Replacing residues in a minibinder against a bacterial ferritin-like protein

The target is a bacterial ferritin-like diiron domain-containing protein.

Target sequence: MIELLNTALATEYVCTLRYYRHYFMAKGMLADAVKGEFLEHAQQEQAHAHRLAERIVQLGGEPDLNPDTLTKRSHAEYKEGSDLRDMVKENLIAERIAIDSYREMIDFIGDKDTTTKRILEDILAQEEEHADEFADLLEGWIGE

Starting binder sequence: SDDAYDEFEDLYYEAIAKTDNPNAKEFLEEHFSLVVEAVDELEDGDFDDEDYEEALEAIRDFIEVMIEILRYFLNS

Predicted starting complex, target first:
């Protein structure tokens, strides 16, 4: 259980840092609208990380924030992105990977720990919203 | 904002001096450079008041995340 939650924690920290990086790097005509999404999602991912860290401690574990292995433990790779559309696309890919990972964790937990399952289900719902928002942005993307 | 940046900088240099781990060094150096670049753009850019305050808050939030990682690293 603790090891799975620390893997999810690493994913959330990597996603948090990626969203802030993309927020700082976002430039161009469409940047204002997309930057808002990056910042909002960064704040939500940070909140997810804090919920997971709190649960790890409640279960008697220790949150693992080791920078040596943080990106290696994450399910989603840290990507810099090259332009605004690439950033949105890379974030959508990362959200879909996170969604699959949370679904697998929820299935593994089953009824063994309903409190942890509920936390993961709440996070999963927000990740699905993130993926929908980015998919819509790419579908409606005009002129690059 | 100056206080958070100063704490981040102090913790960053302490961590770099302490560790021989190249992966940890690369991670910390990359993200410290990102903050320096973001601050430089904030100071040099033509931001209206709303965009300036938003960018400043984002830089603070990013710094706080990095401080969490650095405190863990230095205490472990």

Every structure and outcome here is a computed prediction, and none comes from measuring affinity.

The first mutant changes the binder's phenylalanine 62 to leucine. In helix 3, Phe62 lies against the target's Leu17, Tyr20 and Phe24. With this replacement, predicted binding comes out stronger than for the starting design, and the mutant becomes the parent. Leucine keeps Tyr20 and Phe24 but gives up Leu17, while the binder's Leu28 and Ile69 gain the target's Pro67 and Leu70, respectively. A smaller hydrophobic side chain may let the helices settle closer.

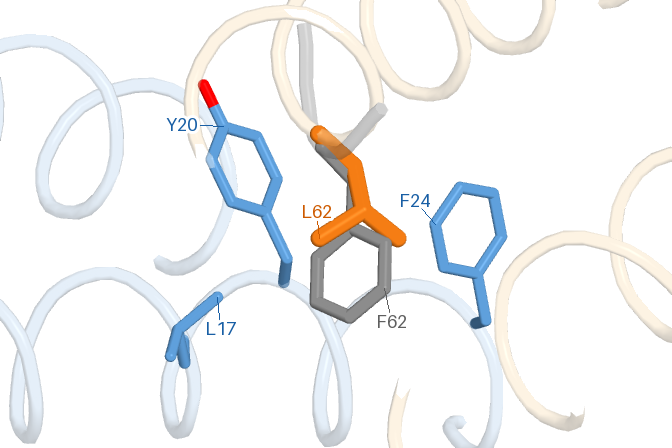
Phenylalanine 62 to leucine beside the target's Leu17, Tyr20 and Phe24, with the old side chain gray, the new one orange and target residues blue. Each close-up shows one of several predicted models, with close polar atoms joined by dashes; the text goes by what most predictions agree on, which may be fewer bonds.

Next comes leucine 28 to lysine, in binder helix 2, where the leucine touches the target's Pro67. What happens to predicted binding is that it drops sharply, and the parent stays. No reliable bound arrangement emerges, so any explanation is tentative, but a charge is probably costly in this nonpolar spot.

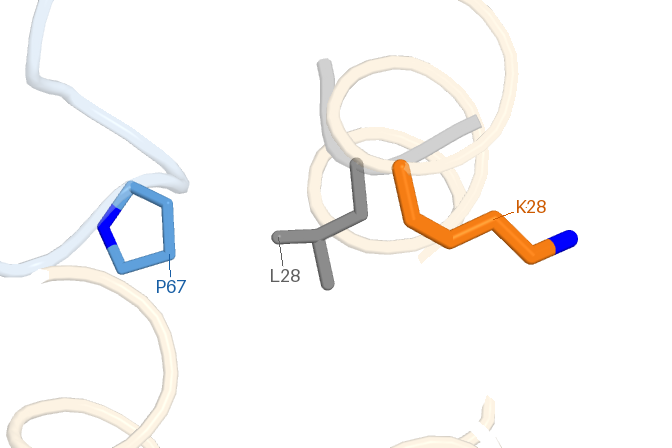
Leucine 28 to lysine, with the target's Pro67.

Another mutant pairs phenylalanine 27 to leucine with valine 65 to glutamine. Phe27 rests on the target's Leu17, Pro67 and Leu70, and Val65 on its Tyr13, Leu17 and Gln46. The predicted call is much worse. The binder's Leu27 keeps Leu17 and reaches Tyr78 but loses Pro67 and Leu70, while its Gln65 hydrogen-bonds to Gln46 and leaves Leu17. Lost hydrophobic contact at either position could be responsible.

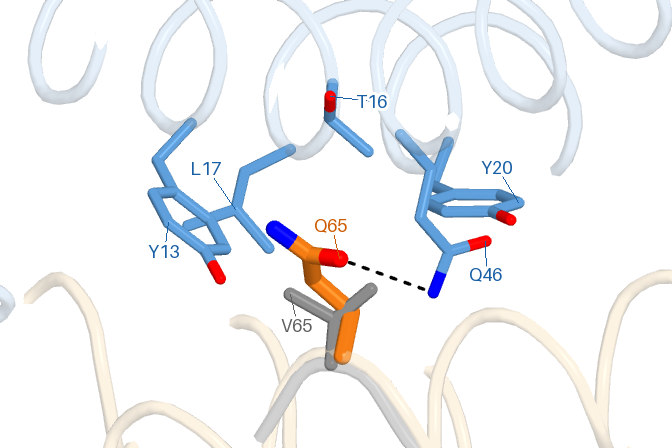
Valine 65 to glutamine, with the target's Tyr13, Leu17 and Gln46.

Leucine 28 to valine is tried with tyrosine 72 to serine. Leu28 meets the target's Pro67, while Tyr72, in helix 3, covers target residues Glu62 and Asp64 through Asn66, hydrogen-bonding to Asp64. With both replacements, modelled binding comes out weaker than for the parent. Valine makes no lasting contact, and serine retains only Leu65. Either shorter side chain may leave a gap.

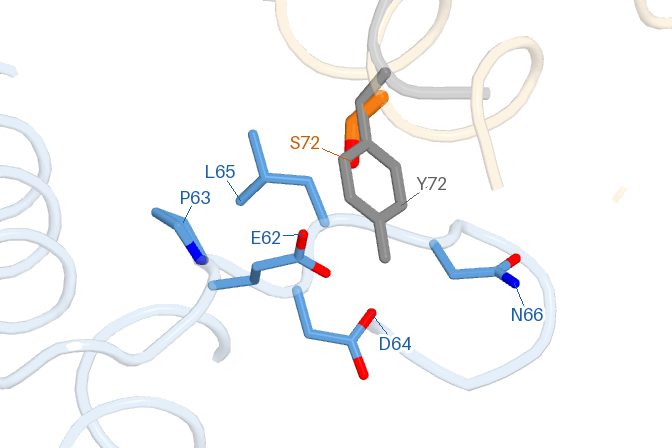
Tyrosine 72 to serine, with target residues Glu62 through Asn66.

Alanine 58 to serine alters a helix 3 residue nestled against the target's Tyr23 and Phe24. What happens to computed binding is that it goes down. Serine touches the same rings, but the binder's Glu57 and Asp61 lose hydrogen bonds to the target's Gln43 and Tyr20. The hydroxyl may sit poorly among the rings and nudge the helix.

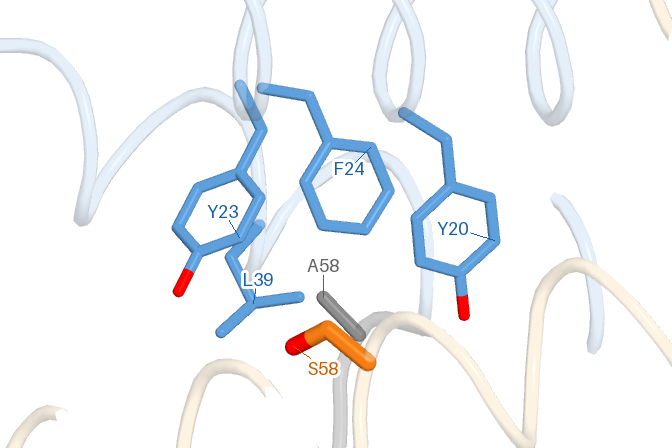
Alanine 58 to serine, with the target's Tyr20, Tyr23 and Phe24.

Alanine 55 to histidine comes with tyrosine 72 to tryptophan. Ala55 has a backbone hydrogen bond with the target's Tyr23, and Tyr72 lies along the target loop around Asp64. The predicted call is better, and both replacements enter the parent. Histidine keeps the backbone bond and adds contact with the target's Phe24. Tryptophan spans target residues Asp64 through Pro67 and hydrogen-bonds to the backbone of Pro63. Added ring surface plausibly helps, though the credit cannot be divided.

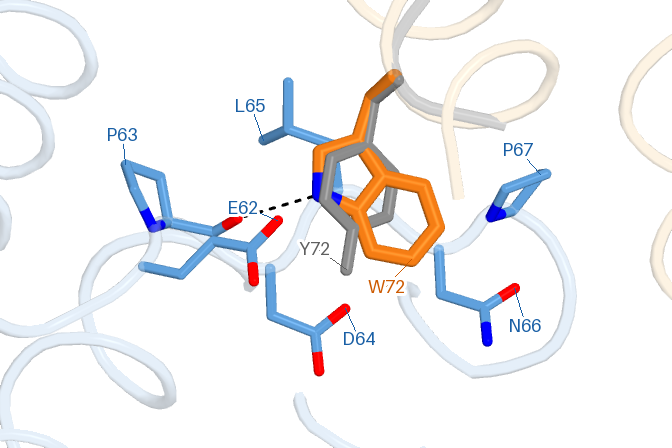
Tyrosine 72 to tryptophan, with target residues Glu62 through Pro67.

The following mutant combines alanine 15 to glycine with glutamate 68 to alanine. Ala15, in helix 1, has no persistent target contact, whereas Glu68, in helix 3, hydrogen-bonds to the target's Tyr13 and His50. With this pair, expected binding comes out weaker than for the parent. Ala68 loses those bonds and only grazes the target's Tyr13 and Leu65. That may explain the decline, although glycine could also loosen helix 1.

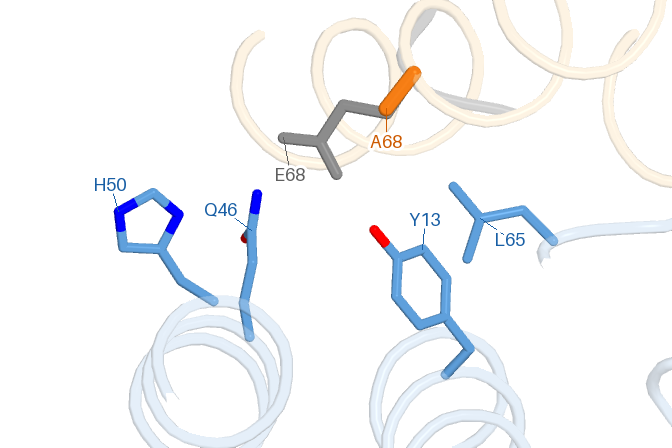
Glutamate 68 to alanine, with the target's Tyr13, His50 and Leu65.

Glutamate 30 to tyrosine changes a helix 2 residue that forms a salt bridge with the target's Arg21 but sits near its negatively charged Glu80. What happens to predicted binding is that it stays put, and so does the parent. Tyrosine hydrogen-bonds to both residues and touches the target's Tyr78. These contacts and the relieved repulsion may simply offset the lost salt bridge.

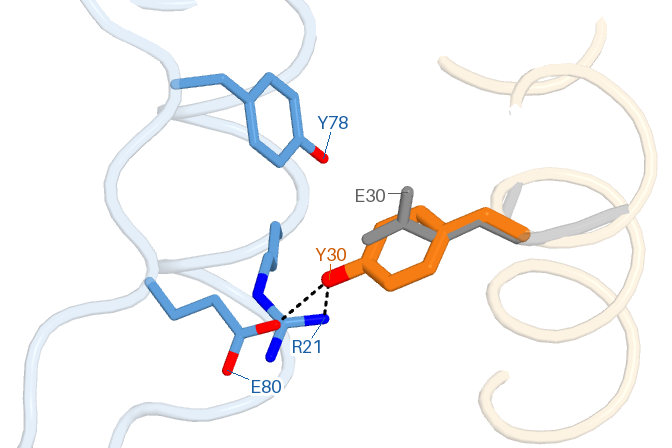
Glutamate 30 to tyrosine, with the target's Arg21, Tyr78 and Glu80.

Asparagine 23 to histidine, early in helix 2, replaces a side chain hydrogen-bonded to the target's Asp68. The predicted call is no real difference, and the parent is retained. Histidine leans against Asp68 without the bond, which suggests that the bond contributes little.

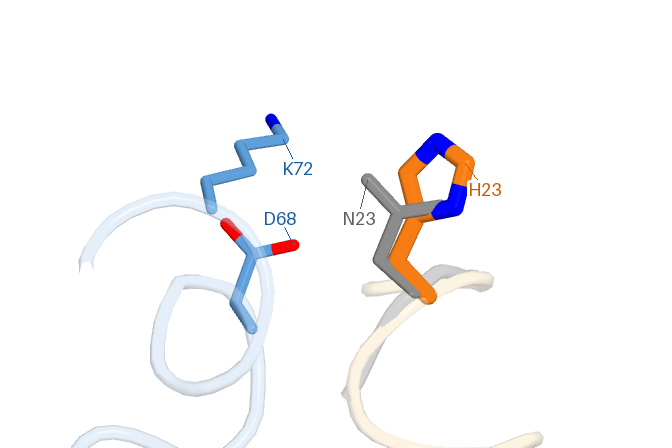
Asparagine 23 to histidine, with the target's Asp68 and Lys72.

Glutamate 68 to aspartate shortens the binder's link to the target's Tyr13 and His50. With aspartate, computed binding comes out about equal to that of the parent, which keeps its glutamate. The bond to Tyr13 survives while the one to His50 disappears, so an acid that reaches Tyr13 may be enough.

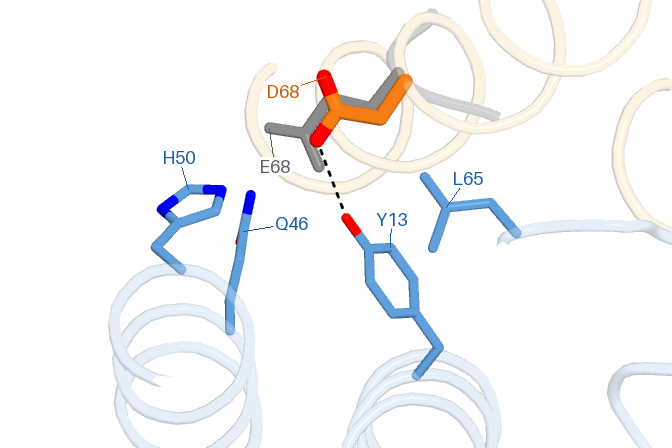
Glutamate 68 to aspartate, with the target's Tyr13 and His50.

One mutant joins glutamate 54 to leucine, glutamate 68 to leucine and tryptophan 72 to phenylalanine. In helix 3, Glu54 hydrogen-bonds to the target's Tyr23 and touches its Leu39. Glu68 bonds to the target's Tyr13 and His50, and Trp72 to its Pro63 backbone. What happens to modelled binding is that it falls. Both leucines merely brush the target, and phenylalanine misses its Pro67. None of these side chains can hydrogen-bond, a likely cost that cannot be pinned on one position.

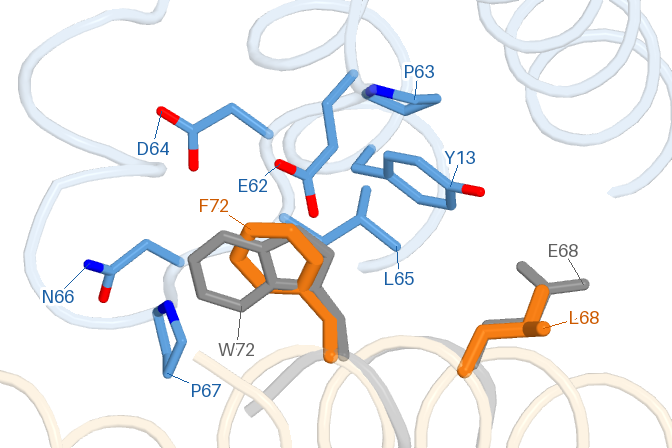
Tryptophan 72 to phenylalanine and glutamate 68 to leucine, with the target's Tyr13 and Glu62 through Pro67.

Isoleucine 59 to tryptophan is paired with isoleucine 69 to arginine, both in helix 3. Ile59 contacts the target's Phe24, and Ile69 its Tyr13 and Pro67. The predicted call is far worse. The mutant cannot be placed on the target with confidence. Crowding by tryptophan or burial of arginine's charge could each be the cause.

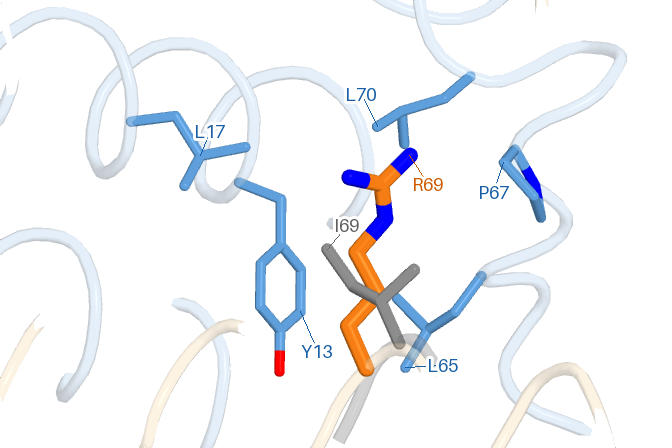
Isoleucine 69 to arginine, with the target's Tyr13, Pro67 and Leu70.

Glutamate 64 to alanine trims a helix 3 residue that only skims the target's Gln46 and His50. With alanine, predicted binding comes out about level with the parent, which is kept. Even the faint contact vanishes, so this position appears peripheral.

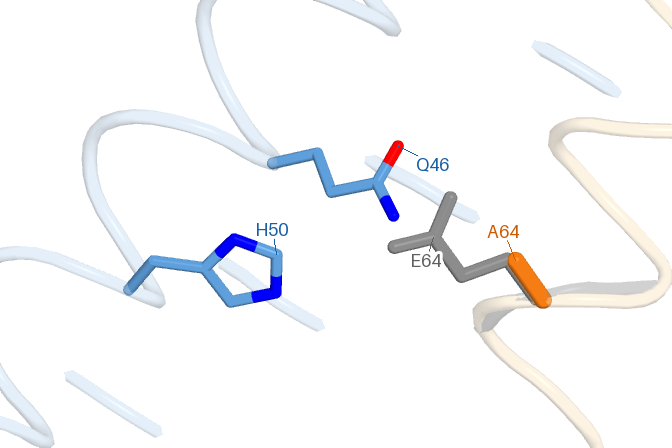
Glutamate 64 to alanine, with the target's Gln46 and His50.

Alanine 38 to valine accompanies glutamate 68 to lysine. Ala38, in helix 2, touches the target's Phe24, and Glu68 bonds to its Tyr13 and His50. What happens to expected binding is that it goes down. Valine still meets Phe24, but lysine makes neither bond. Every mutant lacking an acid at binder position 68 has fared worse, which implicates the lysine, although each also carried other replacements.

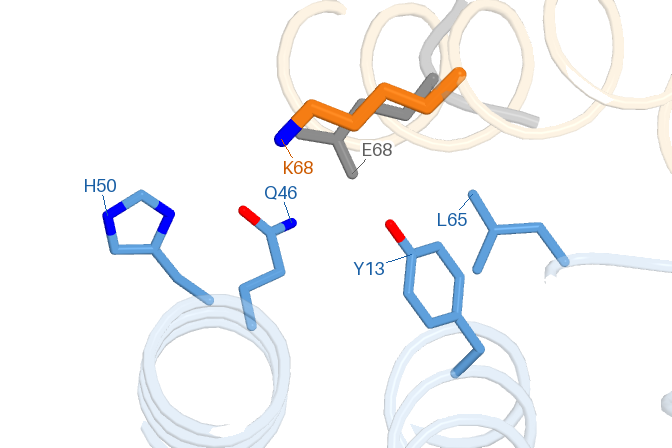
Glutamate 68 to lysine, with the target's Tyr13, His50 and Leu65.

Isoleucine 59 to valine removes a carbon from a binder side chain resting on the target's Phe24. The predicted call is essentially no difference, leaving the parent in place. Valine still reaches the ring, so the extra carbon seems dispensable.

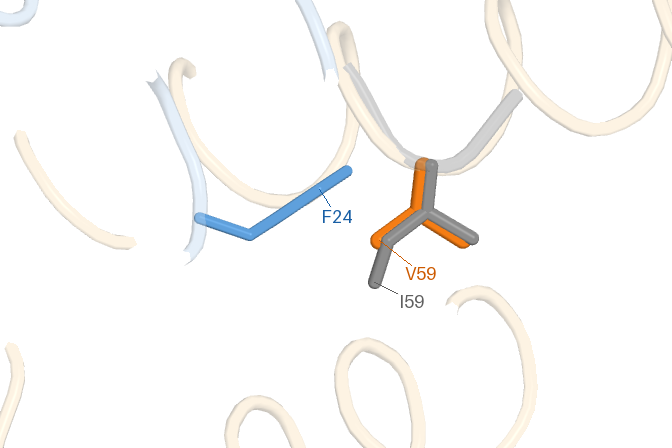
Isoleucine 59 to valine, with the target's Phe24.

Asparagine 23 to histidine returns with alanine 24 to threonine and aspartate 61 to glycine. Asn23 bonds to the target's Asp68, and neighboring Ala24 touches its Pro67 and Asp68. In helix 3, Asp61 hydrogen-bonds to the target's Tyr20 and Gln43. With these replacements, predicted binding comes out stronger than for the parent, and all three are carried forward. Threonine keeps only Pro67, while histidine and glycine make just glancing contact. The contacts do not explain the gain. Histidine alone made no difference, which points toward the other replacements or the combination.

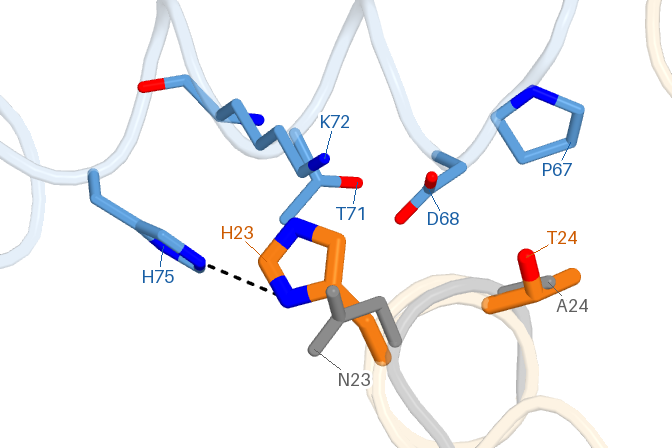
Asparagine 23 to histidine and alanine 24 to threonine, with the target's Pro67, Asp68, Thr71 and His75.

Glutamate 54 to tryptophan is combined with valine 65 to tyrosine. Glu54 engages the target's Tyr23 and Leu39, and Val65 its Tyr13, Leu17 and Gln46. What happens to computed binding is that it drops steeply. Tryptophan extends to the target's Lys35 and Gly36, and tyrosine hydrogen-bonds to its Thr16 and the Tyr13 backbone, while the binder's His31 loses a bond to the target's Arg21. Despite the added contacts, either large ring may push the binder out of position.

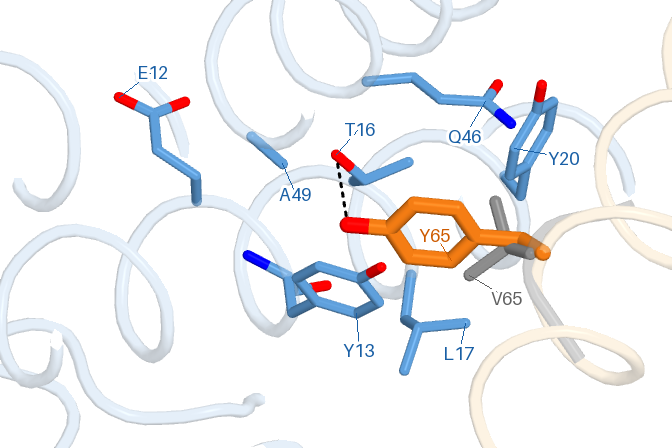
Valine 65 to tyrosine, with the target's Tyr13, Thr16, Leu17 and Gln46.

The best design overall carries His23, Thr24, His55, Gly61, Leu62 and Trp72. It is predicted to bind far better than the starting design, with a confidently modelled interface.

Final binder sequence: SDDAYDEFEDLYYEAIAKTDNPHTKEFLEEHFSLVVEAVDELEDGDFDDEDYEEHLEAIRGLIEVMIEILRWFLNS

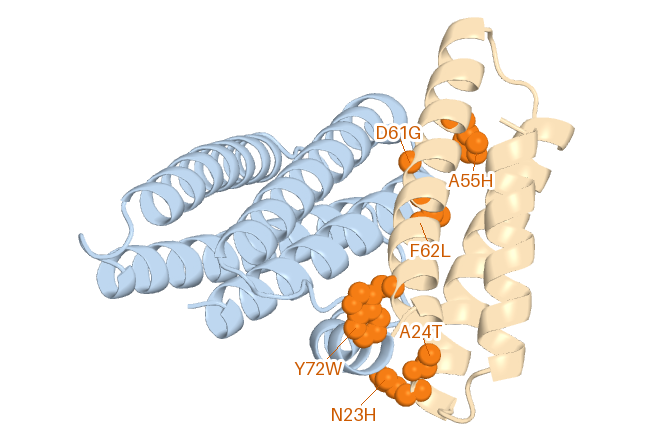
The whole final complex, with the target pale blue, the binder pale orange and side chains that differ from the start as orange spheres.

Against this target, the predictions favor a closely fitted, mostly nonpolar face on binder helices 2 and 3. Around the target's Tyr20, Tyr23 and Phe24, they favor alanine at binder position 58, isoleucine or valine at 59, and leucine over phenylalanine at 62. Across the target's Tyr13, Leu17 and Pro67, the favored binder keeps Phe27, Val65 and Ile69, with Leu28 alongside. Tryptophan at 72, along the target's loop, and histidine at 55 are supported as a pair.

At the polar edge, the predictions favor an acid at binder position 68 for the target's Tyr13, and retaining Glu54 for its Tyr23, while binder positions 23, 30 and 64 tolerate the replacements tried. They disfavor lysine at 28 and serine at 58. On the less certain evidence of combined replacements, they also disfavor a charge at 69, long or bulky side chains at 65, tryptophan at 54 or 59, and a small residue at 72.